# Side-chain preferences of a minibinder against an Enterococcus HxlR-type protein

A tyrosine projects from a helix near the start of the target, an HTH hxlR-type domain-containing protein from Enterococcus. Together with a nearby helix bearing a valine among charged residues, it forms the site for a 90-residue minibinder. All structures and outcomes described here are predictions from a structural model, plausible but untested by experiment.

Target sequence: MSFSEEKVKVLNSASYAISLIDGKWKIRIICLLSDGKALRYSELKKKLPDISDRSLSKVLKEMCVDQLLERKQFEYVPPIVQYRISRAGKKILPILYQLGQWTDELEDYDWKQRAADSSIDY

Starting binder: GLTKKEMKNKLAAKYIALKKAQIEYEFSGIDDPELKKALADARKKVFDFAVYIMELPEPEDAEMSDEDNKKYEELAAETKKALKALKAAQ

Initially, the binder's first helix surrounds target Y16 with I16, K19, K20 and I23, while its second lies across target K61, E62, C64 and V65 and reaches R71. Every substitution is in the binder, and each candidate is built on and compared with the best design so far.

## 1. K20->G/F47->T

With K20->G/F47->T, the candidate ranks lower. Binder K20 had rested on target Y16, and F47 had covered target K61, E62 and V65. The model now finds no reliable placement for the binder. Both substitutions remove packing surface, and glycine can also weaken a helix, so either could be responsible.

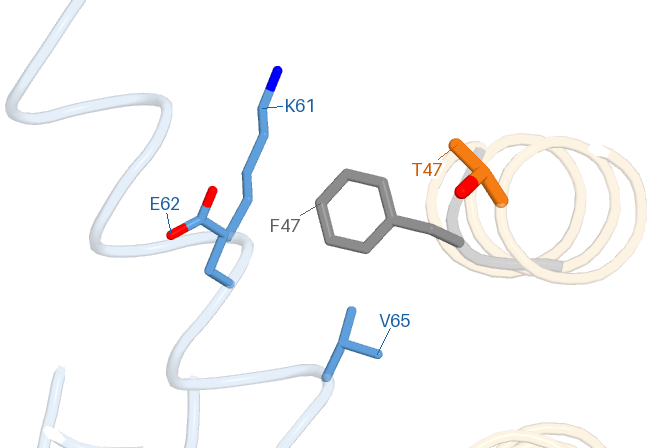
F47->T overlaid on the earlier design's pose beside target K61, E62 and V65, with the old side chain gray, the new one orange and target residues blue. In every panel, a dashed line is a polar contact in that particular model; a bond that most other predictions lack is treated as absent in the text.

## 2. F47->R/A50->L

Predicted binding is reduced by F47->R/A50->L, and the pose is again uncertain. Both original residues touched target V65. Arginine brings charge to this nonpolar contact, while leucine may crowd a space that alanine fitted.

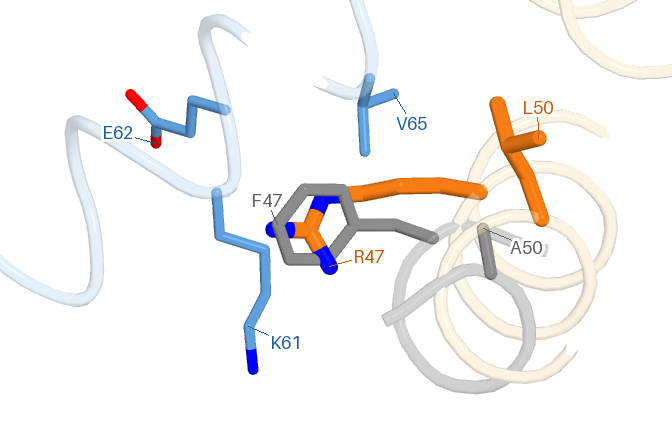
F47->R/A50->L near target K61, E62 and V65.

## 3. Y15->H

Y15->H greatly improves predicted binding. Tyrosine on the binder's first helix lay against target V65; histidine keeps that contact and adds a hydrogen bond to target D66. The smaller ring seems well suited to a boundary between nonpolar and acidic residues. Binder F27 also gains contact with target S15. H15 is carried forward.

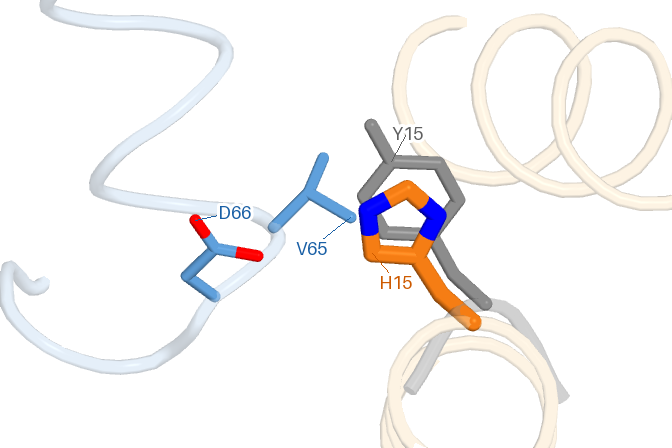
Y15->H beside target V65 and D66.

## 4. F47->Y

The F47->Y candidate ranks far lower. Tyrosine still meets target E62 and V65 but loses phenylalanine's packing against K61, although binder E55 gains a salt bridge to that lysine. The added hydroxyl may be hard to accommodate without shifting the ring.

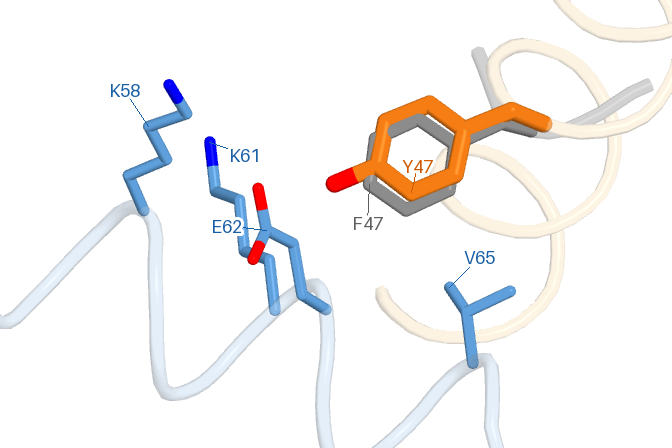
F47->Y among target K58, K61, E62 and V65.

## 5. E24->D/A50->V

Combining E24->D/A50->V reduces predicted binding. Binder E24 only grazed target N12, whereas aspartate hydrogen-bonds to it, and valine at position 50 retains alanine's contact with target V65. However, binder H15 loses its hydrogen bond to target D66. The bulkier valine may nudge the helices, though its effect is not isolated.

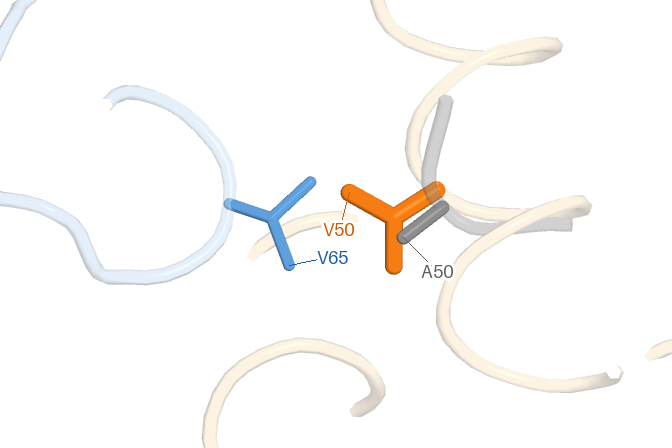
A50->V next to target V65.

## 6. M54->S

M54->S ranks much lower. Methionine on the binder's second helix reached target C64 and R71, and with serine no dependable pose emerges. A short polar side chain probably cannot replace its long nonpolar surface.

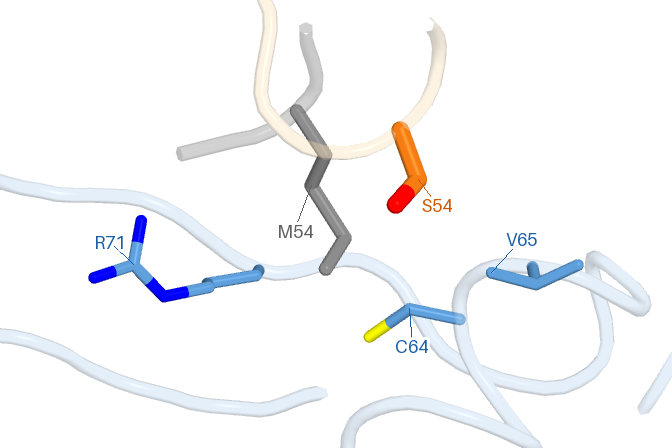
M54->S near target C64, V65 and R71.

## 7. N9->S/V51->E

Predicted binding is sharply reduced with N9->S/V51->E. In the best design so far, binder N9 hydrogen-bonds to target Q67 and V51 lies against target K61. The candidate cannot be placed with confidence. Glutamate might seem a natural partner for lysine, but it may be a poor replacement for valine's nonpolar packing; the serine could also contribute.

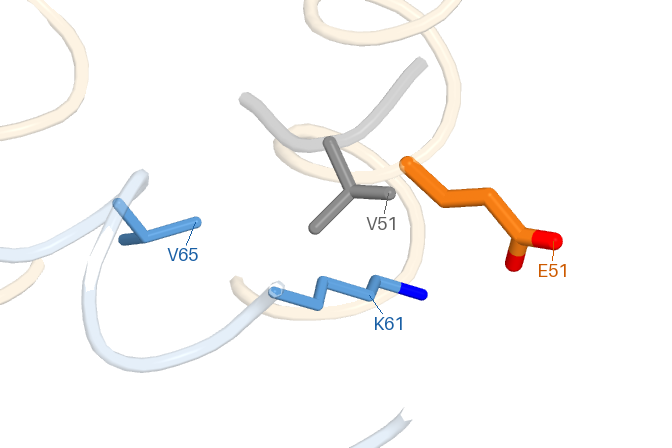
V51->E beside target K61 and V65.

## 8. I23->M

For I23->M, the ranking is lower. Isoleucine on the binder's first helix spans target N12, S15 and Y16, while methionine loses the N12 contact. A compact, branched side chain appears to fit here better than a flexible one.

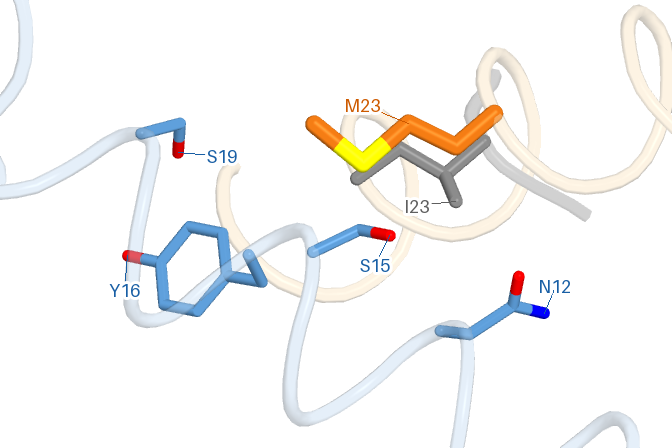
I23->M with target N12, S15, Y16 and S19.

## 9. E55->K

E55->K brings a large reduction in predicted binding. Binder E55 only brushes target K61 and R71, but the new lysine puts a positive charge close to K61. Repulsion is the likely cost, suggesting that charge matters even where contact is light.

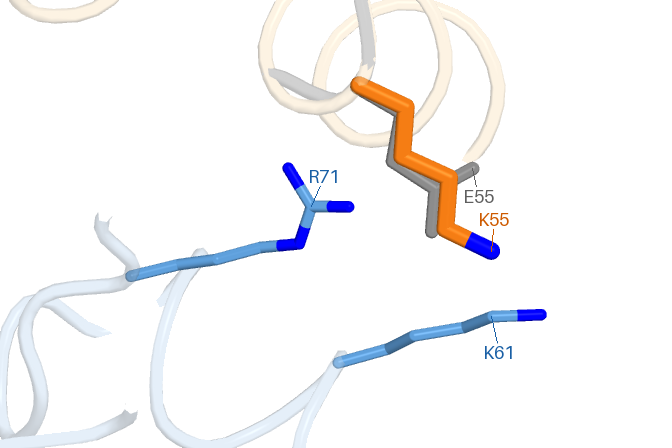
E55->K near target K61 and R71.

## 10. E24->D/V51->T

The pair E24->D/V51->T ranks far lower, with no trustworthy pose. Binder E24 was marginal to target N12, and V51 packed against target K61. Threonine keeps valine's shape but trades a methyl for a hydroxyl. Since D24 permitted a pose in candidate 5, suspicion falls on this added polarity, without proof.

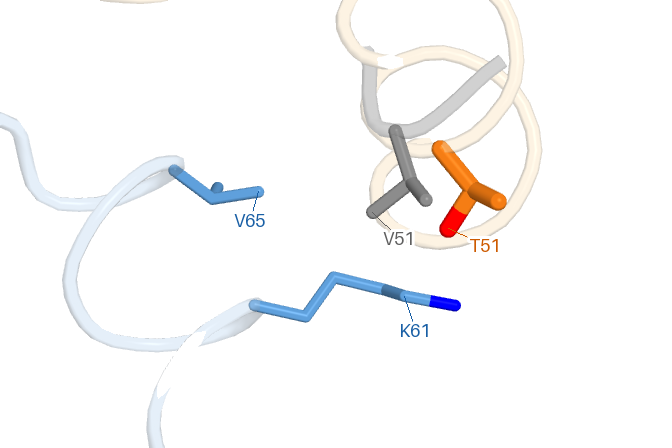
V51->T beside target K61 and V65.

## 11. E24->Q

On its own, E24->Q reduces predicted binding. Glutamate's faint contact with target N12 gives way to no persistent contact at all. So small a change in contacts does not readily explain the result.

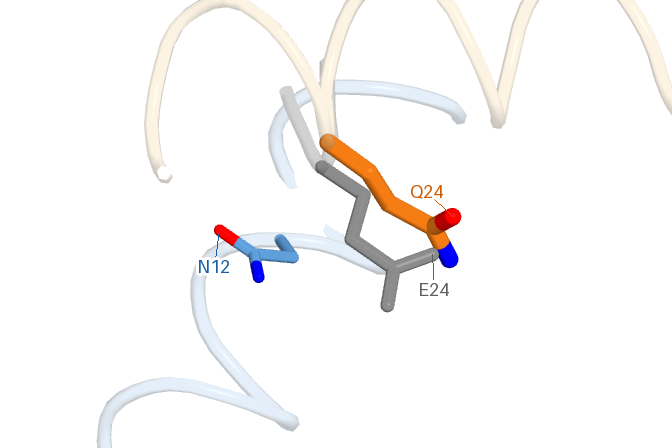
E24->Q near target N12.

## 12. N9->L/M54->D

N9->L/M54->D ranks much lower and leaves the pose unresolved. Leucine cannot form asparagine's side-chain hydrogen bond to target Q67, and aspartate lacks methionine's reach toward target C64 and R71. The result resembles that of M54->S, although position 9 may share the cost.

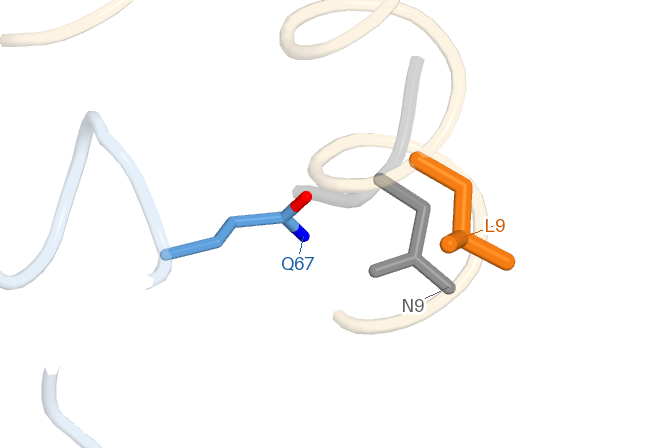
N9->L overlaid on the earlier design's pose near target Q67.

## 13. M54->L

With M54->L, predicted binding is strongly reduced. Leucine touches target C64 and R71 just as methionine does, so the contacts offer no explanation. Hydrophobicity alone seems insufficient; methionine's length and unbranched shape may matter.

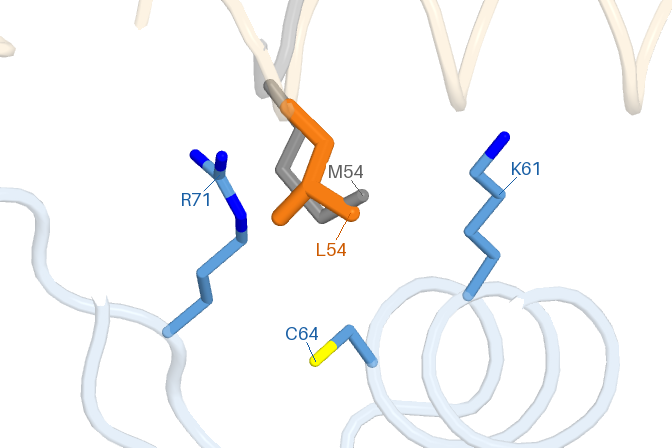
M54->L among target K61, C64 and R71.

## 14. E55->H

The candidate carrying E55->H ranks lower. Histidine packs against target K61 and R71, which glutamate scarcely touched. The added contact apparently fails to make up for losing a negative charge beside these basic residues, though the penalty is milder than with lysine.

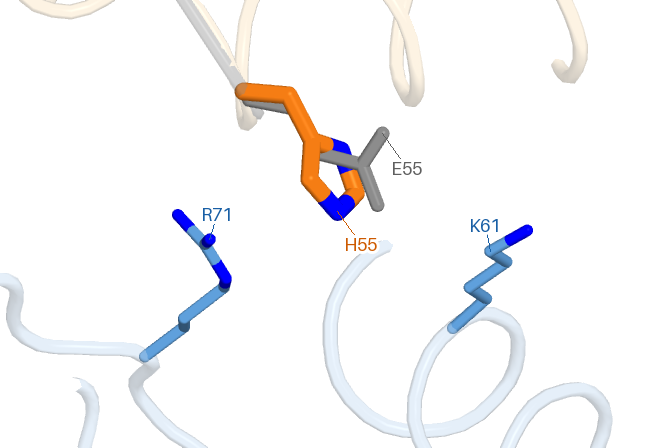
E55->H beside target K61 and R71.

## 15. K19->N/I23->N

K19->N/I23->N greatly reduces predicted binding. At binder position 19, asparagine still touches target Y16 but loses lysine's salt bridge to target D66. At position 23, it only skims target N12, S15 and Y16, where isoleucine packed. Either loss could account for the drop.

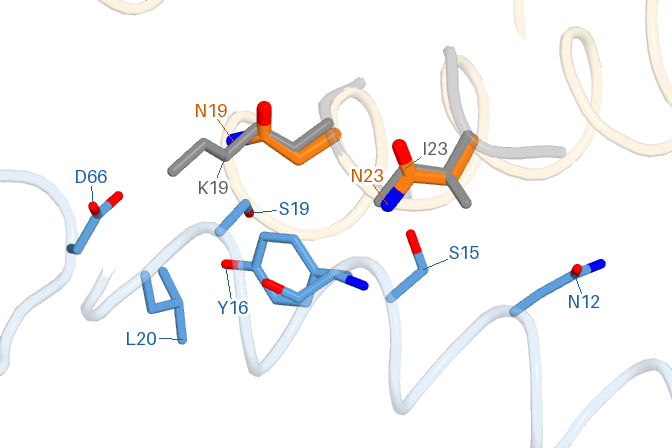
K19->N/I23->N with target N12, S15, Y16, S19, L20 and D66.

## 16. N9->D/F27->N

With N9->D/F27->N, the candidate ranks far higher. Binder F27 lay over target L11, N12 and S15; asparagine keeps the L11 contact and hydrogen-bonds to N12, plausibly a better match for this partly polar patch. Binder D9 gives up the hydrogen bond to target Q67 and has no lasting target contact.

Elsewhere, binder H15 gains packing against target D66, binder I23 leaves target N12, and binder K19 approaches the like-charged target K26. Neither substitution can be credited alone, and both are carried forward.

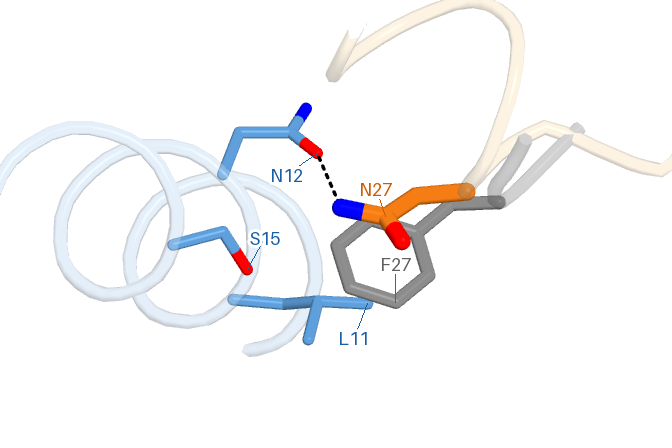
F27->N beside target L11, N12 and S15.

## 17. F47->W/E55->H

Predicted binding is much reduced by F47->W/E55->H. Tryptophan retains target K61 and V65 but loses E62. Histidine meets target K61 and R71, where glutamate had packed against R71 only. Binder E24 gains contact with target N12, while H15 loses its packing against target D66. The larger ring may disturb the fit, but E55->H already ranked lower alone.

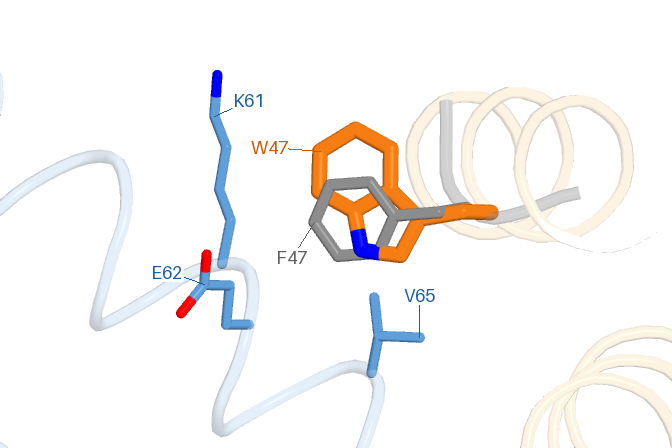
F47->W near target K61, E62 and V65.

## What this target asks of a binder

The best design overall is candidate 16, carrying N9->D/Y15->H/F27->N. It ranks far higher than the starting binder, and its interface is modelled with confidence.

Final binder: GLTKKEMKDKLAAKHIALKKAQIEYENSGIDDPELKKALADARKKVFDFAVYIMELPEPEDAEMSDEDNKKYEELAAETKKALKALKAAQ

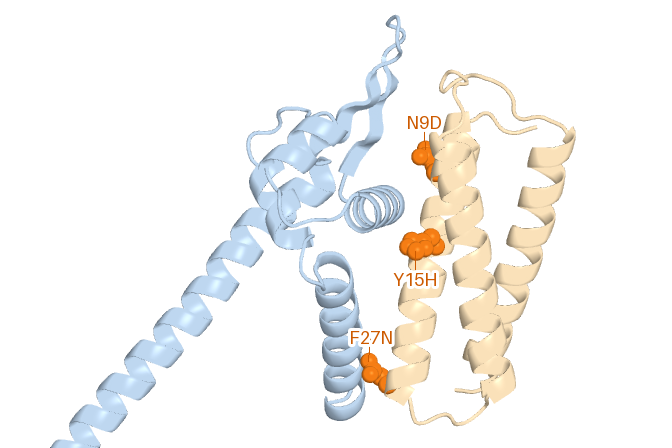
The final complex, with the target pale blue, the binder pale orange and side chains that differ from the start as orange spheres.

On the binder's first helix, the predictions favor histidine at 15, touching target V65 while hydrogen-bonding to D66, and isoleucine at 23 against target S15 and Y16. Binder K19 bridges to target D66 and joins K20 on target Y16, though neither lysine was varied alone. Asparagine at 27, bonded to target N12, is favored together with aspartate at 9, and glutamate is preferred to glutamine at 24.

On the second helix, they favor closely fitted nonpolar side chains: phenylalanine at 47 over target K61, E62 and V65, and methionine at 54 against target C64 and R71, where its backbone also hydrogen-bonds to R71. Alanine at 50 and valine at 51 appear worth keeping, on evidence from paired substitutions only. Position 55 prefers glutamate beside the basic target residues.

The predictions argue against enlarging the ring at 47, shortening or branching the side chain at 54, placing positive charge at 55 and, less certainly, adding bulk at 50 or polarity at 51. A new contact or hydrogen bond does not by itself improve predicted binding, since several lower-ranking candidates gain one.